# Designing a minibinder for (R)-mandelonitrile lyase

Our target is (R)-mandelonitrile lyase from Granulicella tundricola.

Here is its sequence: MEIKRVGSQASGKGPADWFTGTVRIDPLFQAPDPALVAGASVTFEPGARTAWHTHPLGQTLIVTAGCGWAQREGGAVEEIHPGDVVWFSPGEKHWHGAAPTTAMTHLAIQERLDGKAVDWMEHVTDEQYRR

And here is the minibinder we start from: MKKLKKLKGKNGIYEIGDFDDMYDVYKEIFKKYGLEVKDLEDFKKVMKEFMNFFGPEGLVLVLEAEEAEEEEDEYSKEVKKKLREFIKKLKKKR

Predicted structure:
Amino acid sequence: MEIKRVGSQASGKGPADWFTGTVRIDPLFQAPDPALVAGASVTFEPGARTAWHTHPLGQTLIVTAGCGWAQREGGAVEEIHPGDVVWFSPGEKHWHGAAPTTAMTHLAIQERLDGKAVDWMEHVTDEQYRR
Amino acid sequence: MKKLKKLKGKNGIYEIGDFDDMYDVYKEIFKKYGLEVKDLEDFKKVMKEFMNFFGPEGLVLVLEAEEAEEEEDEYSKEVKKKLREFIKKLKKKR
């Protein structure tokens, strides 16, 4: 049994190449082999969001604070709230972030497959984000 | 590694959005693990693969594990093990 104490890990800013706006990354865990699951808490300032991306084994989000927006390719933008659990299927192109006027925090949990946890793609434009 | 402290801002948060500072630090980390980075353009390609392997939290985790080299715990050993796996996989692609 290992306990990773809250506040024991450093925090970092999300790089602009893969995020729009101001994003904070708080690592949570990286499972030791043979498990391949990892998680982080991610905080988005109003209007901030990920680039479009996929996960080879899907991704779980658990919203913990604020008001979030999420969208799969070809779907509507969906509003998400604290306590909501979002599942993105393997290979499903999507993005997530905060609503325009309210920050958002979620946990993100995904697994590696063949040395890849995520495939990062293009930024979400302001036009896409608002629509 | 005294270069690692350059990436921490005044509040102790890693400033991972600055590629110039990241380049110098990560170039030395990758070299320690047997990967030569030719220039900034090569670094950006490597970092895309890194971000796909680890996710964005990997930038923080690797720096933290390298900073704790003298007082390494099991978690830092796991992060370094994963970094070795990443480097080995990337070298086969090159």
């Amino acid at each position: 049994m290992e306990i990773k104490r809250v506040g024991s890990q450093a925090s970092g800013k999300g790089p602009a190449d893969w995020f729009t706006g101001t994003v904070r990354i708080d690592p949570l865990f990286q499972a030791p082999d043979p498990a391949l699951v990892a998680g982080a808490s991610v905080t988005f300032e109003p209007g901030a969001r990920t680039a479009w991306h996929t996960h080879p084994l899907g991704q779980t989000l658990i919203v913990t604070a604020g008001c979030g927006w999420a969208q799969r390719e070809g779907g509507a933008v969906e509003e998400i709230h604290p306590g909501d659990v979002v599942w993105f299927s393997p290979g499903e192109k999507h993005w997530h972030g905060a609503a325009p006027t309210t920050a958002m925090t979620h946990l993100a949990i995904q697994e590696r497959l063949d040395g890849k946890a995520v495939d990062w793609m293009e930024h979400v434009t302001d036009e896409q984000y608002r629509r | 590694m005294k270069k690692l402290k350059k990436l921490k801002g005044k509040n102790g948060i890693y400033e991972i959005g600055d590629f110039d500072d990241m380049y110098d630090v990560y170039k030395e980390i990758f070299k320690k693990y047997g990967l030569e980075v030719k220039d900034l353009e090569d670094f950006k390609k490597v970092m895309k693969e890194f971000m796909n392997f680890f996710g964005p939290e990997g930038l923080v985790l690797v720096l933290e594990a390298e900073e704790a080299e003298e007082e390494e715990d099991e978690y830092s050993k796991e992060v370094k093990k994963k970094l070795r796996e990443f480097i080995k996989k990337l070298k086969k692609k090159r």

Every structure and binding effect we discuss is a computed prediction rather than a measurement.

## The target's N-terminal loop

We begin with three binder swaps, I16L, F19L and E64Q. In the starting design, I16 grazes target K13 and P15, binder F19 rests on target D17 and W18, and binder E64 hydrogen-bonds to the backbone of target A10.

The candidate outperforms the start in silico and becomes our reference, the design we build on and compare against. L16 settles on target P15, L19 adds a backbone hydrogen bond to target D17, and Q64 bonds to the target backbone at both S8 and A10. A closer fit along this loop may explain the gain, though we cannot credit any one swap.

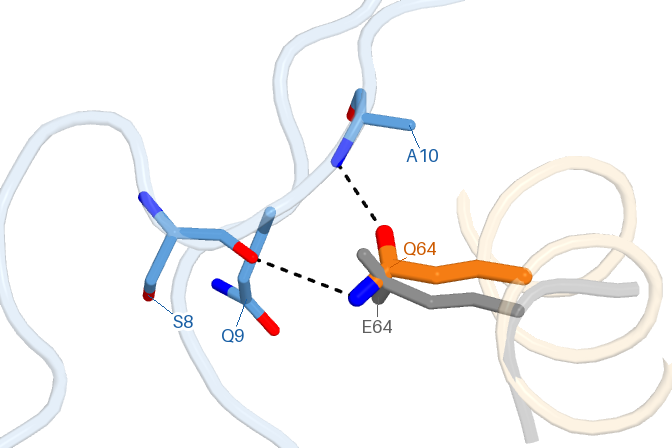
Here is E64Q, with the old side chain gray, the new one orange, and target S8, Q9 and A10 blue. Dashes in these pictures mark polar contacts in a single prediction; only those that persist from model to model count as bonds in the text.

## Around target W18 and W120

Now take M51Q. Binder M51 lies against two target tryptophans, W18 and W120, and makes a backbone hydrogen bond to the latter. This candidate is predicted to bind far worse. Q51 retains only the contact with W18, and the binder also loses contacts with target P15, A16 and D17. Glutamine is about as long as methionine, but its polar amide probably suits these aromatic rings poorly.

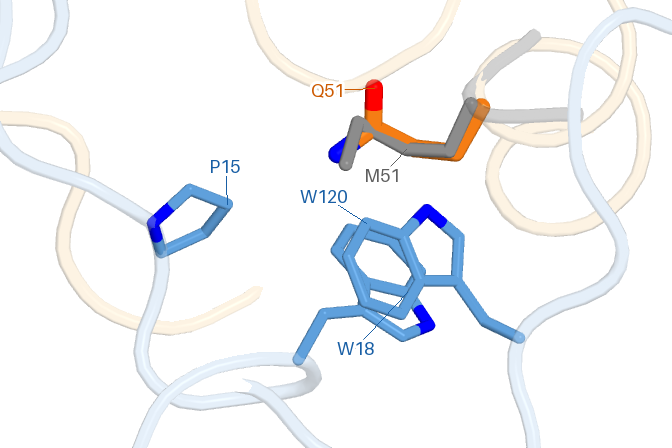
M51Q is shown with target P15, W18 and W120.

Next door, we have N52D. Binder N52 pairs its backbone with target A117 and V118 and hydrogen-bonds to the backbone of target W120. Predicted binding is about the same, so the reference stays. D52 preserves those bonds and forms a salt bridge with target K116, but it also sits near the negative target D119. Attraction and repulsion may roughly cancel.

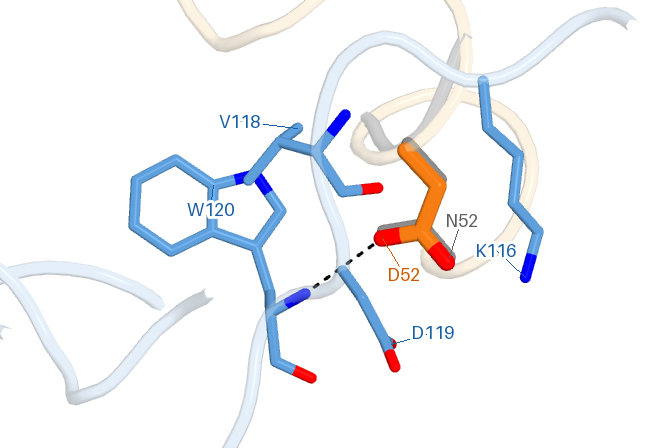
N52D appears among target K116, V118, D119 and W120.

## The edge beside target K13

The next candidate combines K3L, E15N, D18N and V79T. Binder E15 leans on target K13, binder D18 just brushes target D17, and binder K3 and V79 have no lasting contact with the target.

It slightly outperforms the reference in silico, and we carry all four swaps forward. The new asparagines only skim the target loop, L3 and T79 stay out of steady contact, and binder L16 loosens from target P15. These contacts do not explain the gain.

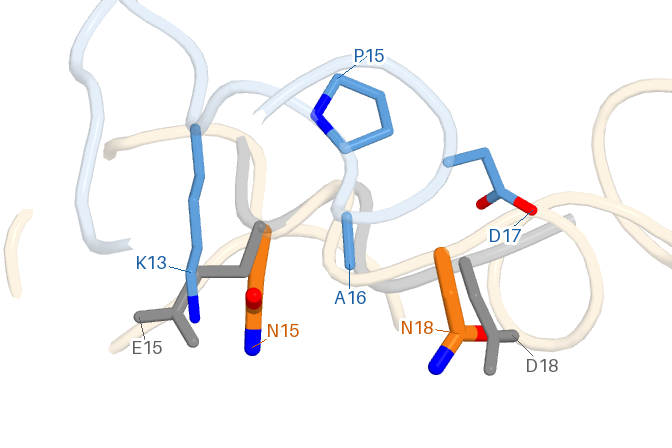
We see D18N and E15N beside target K13, P15, A16 and D17.

What happens with N15E alone, restoring glutamate where binder N15 lightly touches target K13? The candidate is predicted to bind worse, and we keep asparagine. Yet E15 packs against target K13 and forms a salt bridge with it. Perhaps that pairing does not repay the cost of pulling water away from the charges. The reversal suggests that E15N contributed to the previous gain, and it cautions us against judging a design by its salt bridges.

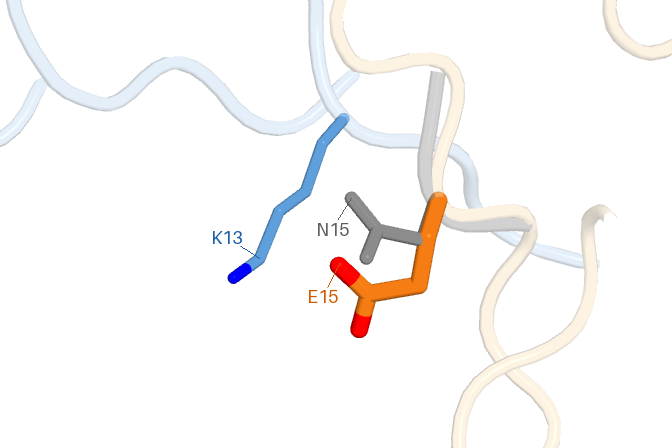
N15E is drawn next to target K13.

## The rim at target P32 and D33

In E78I, we replace a binder glutamate that rests on target P32, close to the like charge of target D33. The candidate runs about level with the reference in silico and is not kept. I78 holds on to P32 and removes the charge conflict, so that repulsion probably costs little.

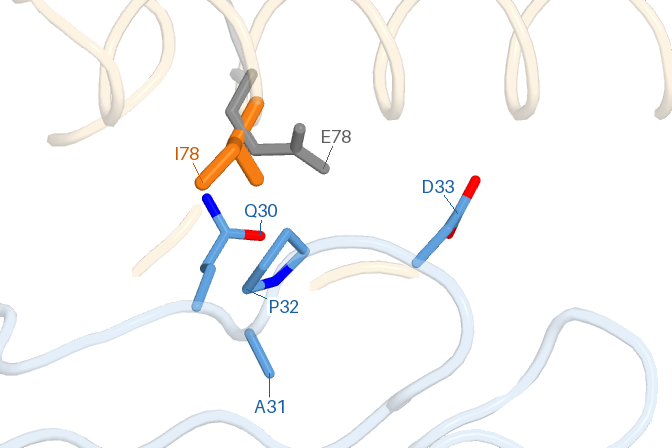
E78I is shown with target Q30, A31, P32 and D33.

## Across target W18, P27 and Q30

Consider L16E, M51I and E57M together. Binder L16 skims target K13 through P15, binder M51 touches both target tryptophans, and binder E57 lies on target P27 and A40 while hydrogen-bonding to target Q110.

Predicted binding is slightly worse, and the reference stands. E16 gains a salt bridge with target K13. I51 still touches both tryptophans but loses the backbone bond, while M57 adds target A38 and gives up Q110. The lost hydrogen bonds may outweigh the new contacts, although we cannot separate the swaps.

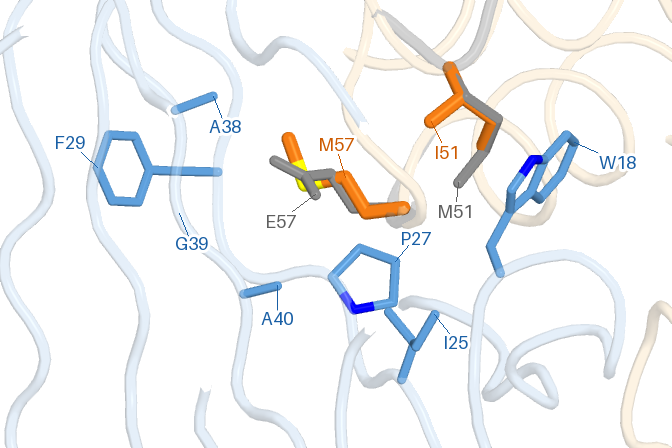
E57M and M51I appear with target residues including W18, P27, A38 and A40.

Another candidate brings I13L, N15W, M51Y and L61F. Binder I13 sits on target S11 and G12, N15 grazes target K13, M51 meets target W18 and W120, and L61 covers target P27 and Q30.

This one underperforms by a wide margin in silico and is dropped. The prediction cannot place the binder reliably, so we have no new contacts to interpret. Three added aromatic side chains might crowd the interface, but that is conjecture.

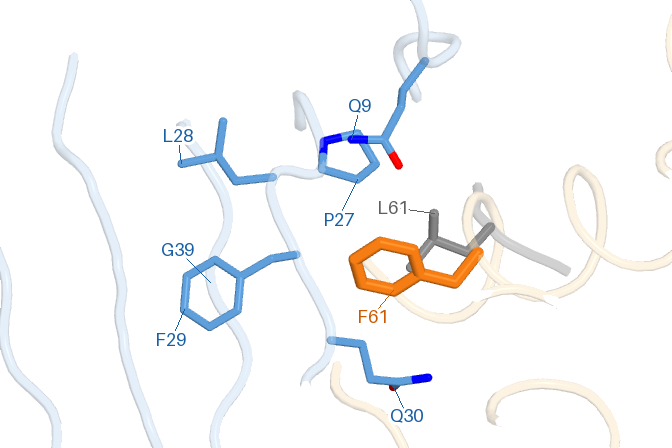
L61F is drawn with target residues including P27, F29 and Q30.

## The target loop at R112 and G115

With F53K, we change a binder ring that lies against target R112 and G115. Binding is predicted to be essentially unchanged, and F53 stays. K53 still touches G115 and makes a backbone hydrogen bond to R112, which suggests that an aromatic ring is optional here.

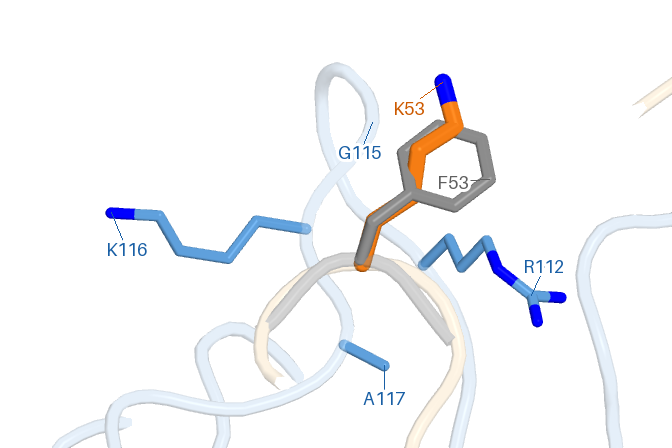
F53K sits beside target R112, G115, K116 and A117.

## Target I25 and the surrounding loops

Now we combine L16F, F53Q, V60L and I87V. Binder L16 brushes target K13 through P15, F53 touches target R112 and G115, and V60 fits against target A10, S11 and P27. Binder I87 makes no steady target contact.

The candidate is predicted to bind far worse, and we keep none of it. F16 meets target P15, Q53 retains target G115, and L60 leaves target A10 while reaching G12 and I25. Elsewhere, binder M51 loses its packing against target W120. The longer leucine may push the binder out of position, but this candidate alone cannot tell us.

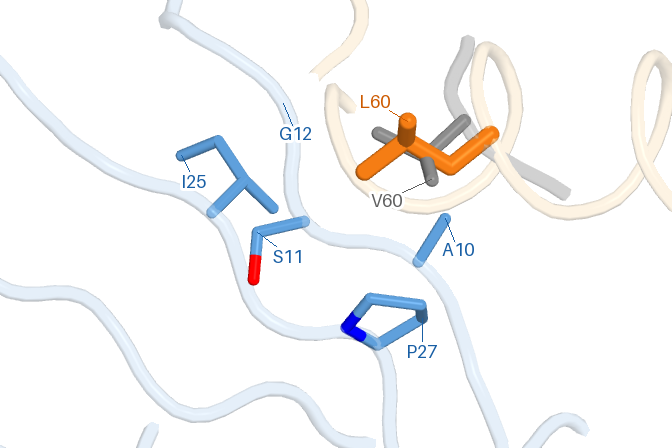
V60L is shown among target A10, S11, G12, I25 and P27.

Our next swap is P56V. Binder P56 nestles against target F19, I25 and W120. In silico we get roughly a tie, so proline remains. V56 touches the same residues, suggesting that another compact, nonpolar side chain can do proline's job.

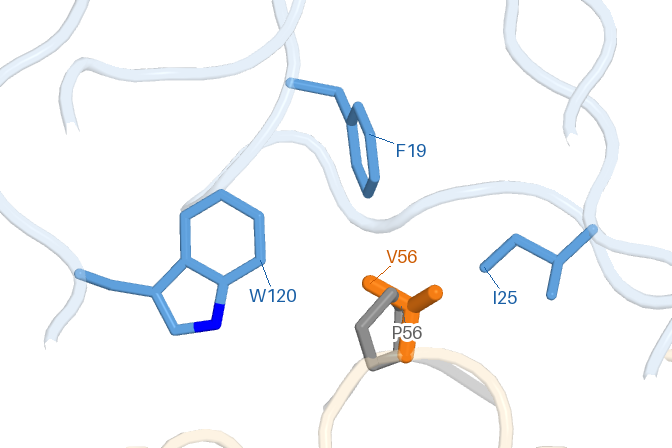
P56V faces target F19, I25 and W120.

Let us look at L16F by itself, where binder L16 only glances off target K13, G14 and P15. Predicted binding hardly moves, and the reference is unchanged. F16 lies against target G12 and P15, but extra packing at this spot apparently buys little.

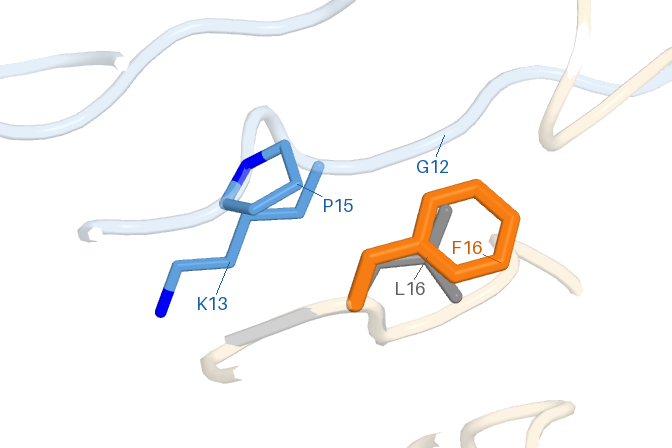
L16F appears alongside target G12, K13 and P15.

We also have F53Q alone, again replacing the binder ring that touches target R112 and G115. It performs on a par with the reference in silico and is not adopted. Q53 rests on G115 and hydrogen-bonds to its backbone.

Since L16F and F53Q are each tolerated, suspicion for the earlier combined loss falls on V60L. We still cannot exclude I87V or an interaction among the swaps.

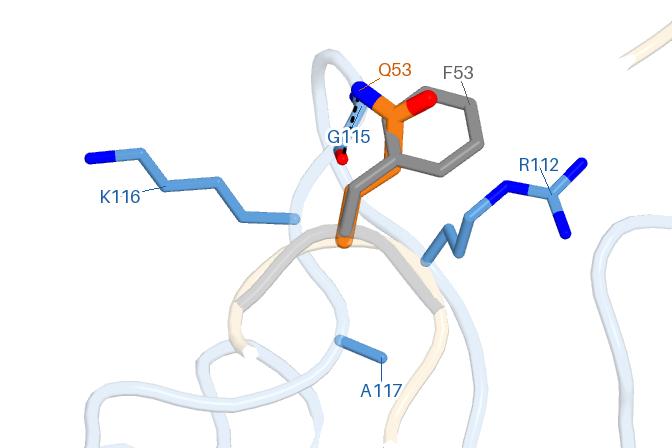
F53Q is drawn with target R112, G115, K116 and A117.

## Target W18 and the loop leading to it

M51W puts a large aromatic group in place of the binder methionine that contacts target W18 and W120. The prediction is for far worse binding, so methionine stays. W51 touches target P15 and F19 as well as both tryptophans, but its backbone bond to W120 is gone, and binder P56 loses target F19 and W120. The bulky ring seems to win its contacts by displacing a neighbor.

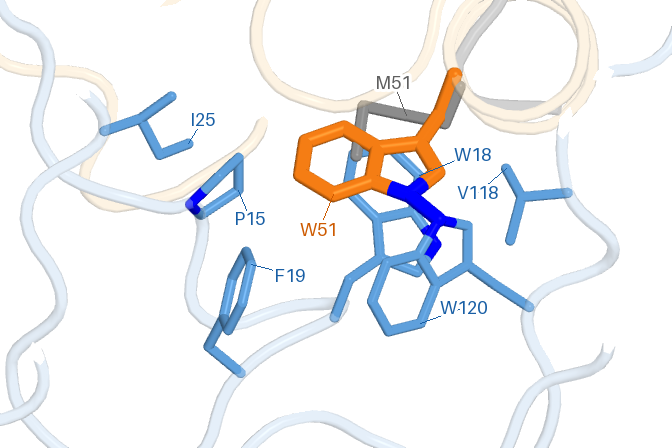
M51W is shown with target residues including P15, W18, F19 and W120.

Next comes G17A, at a binder glycine whose backbone hydrogen-bonds to that of target A16. This candidate is predicted to bind better and becomes the reference. Binder A17 makes the same bond and gains no target partner of its own, so the contacts offer little explanation. Alanine allows fewer backbone conformations than glycine and may help hold the binder loop in its bound shape.

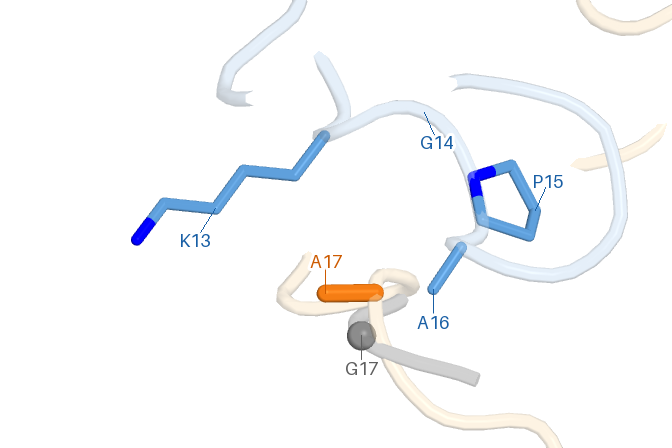
G17A lies beside target K13, G14, P15 and A16.

From there we try V60Y, changing the binder valine that fits against target A10, S11 and P27. It underperforms badly in silico, and we retain valine. Y60 keeps P27 but shifts to target G12, K13 and I25, hydrogen-bonding to the K13 backbone. Meanwhile, binder Y14 loses its own backbone bond to target K13. As we suspected with leucine, extra bulk here probably disturbs the pairing between binder and target loops.

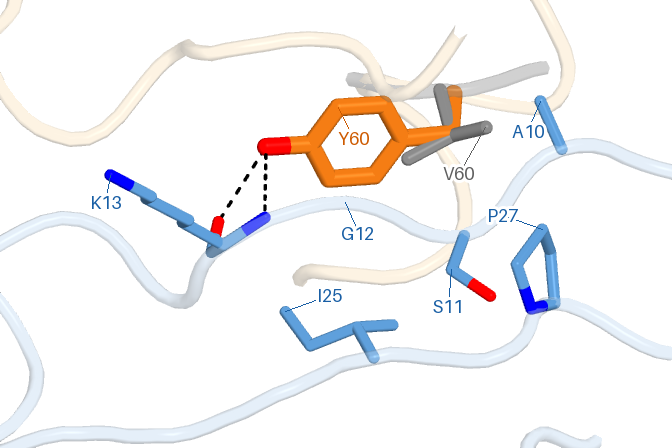
V60Y appears with target A10 through K13, I25 and P27.

In L19S, we swap the binder leucine resting on target D17 and W18. The candidate is predicted to bind worse and is set aside. S19 makes no lasting target contact, and binder A17 loses its backbone bond to target A16. Serine is probably too short and polar to cover the tryptophan and support the adjoining loop.

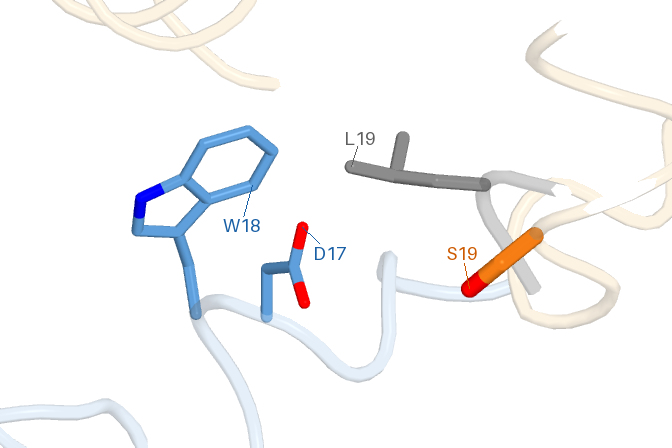
L19S is shown next to target D17 and W18.

## The patch at target F19, I25 and W120

P56M gives us a long, flexible side chain where binder P56 touches target F19, I25 and W120. In silico it underperforms the reference, which we keep. M56 retains F19 and I25 and reaches target V42, but it misses W120, and binder E57 comes away from target A40. Given that valine is tolerated, the likely problem is length.

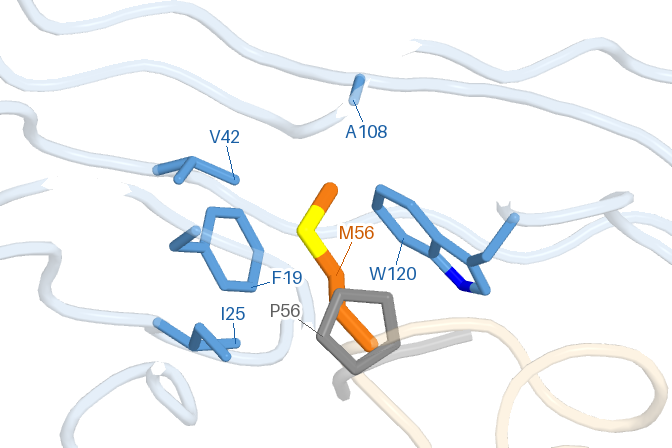
P56M is drawn among target F19, I25, V42, A108 and W120.

## What this target wants from a binder

Our best design overall is the reference reached with G17A. It carries K3L, E15N, I16L, G17A, D18N, F19L, E64Q and V79T, has a confidently modelled interface, and is predicted to bind far better than the start.

Here is its sequence: MKLLKKLKGKNGIYNLANLDDMYDVYKEIFKKYGLEVKDLEDFKKVMKEFMNFFGPEGLVLVLQAEEAEEEEDEYSKETKKKLREFIKKLKKKR

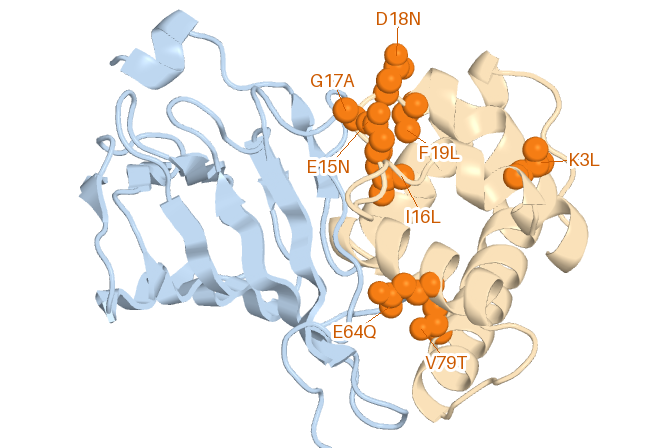
The whole final complex shows the target in pale blue, the binder in pale orange, and side chains that differ from the start as orange spheres.

So what do the predictions favor? At the center, they favor nonpolar side chains of the right size. Binder position 51 does best with methionine against target W18 and W120, and position 19 suits a hydrophobic residue such as leucine on target W18. Binder position 56 prefers a compact proline or valine, and position 60 prefers valine against target A10, S11 and P27.

Around that center, the favored design pairs backbone with backbone: binder Y14 with target S11 and K13, binder A17 with target A16, and binder N52 with target A117 and V118. In the binder loop, alanine is preferred to glycine at 17, and asparagine to glutamate at 15. Binder E57 and Q64 supply further hydrogen bonds, though neither is tested alone. Binder positions 16, 52, 53 and 78 tolerate the single swaps we have seen.

The predictions steer us away from glutamine or tryptophan at binder position 51, serine at 19, and added bulk at 56 or 60. They also give little reward for simply adding a salt bridge or touching more of the target. When a swap gains a contact, we should check what its neighbors lose.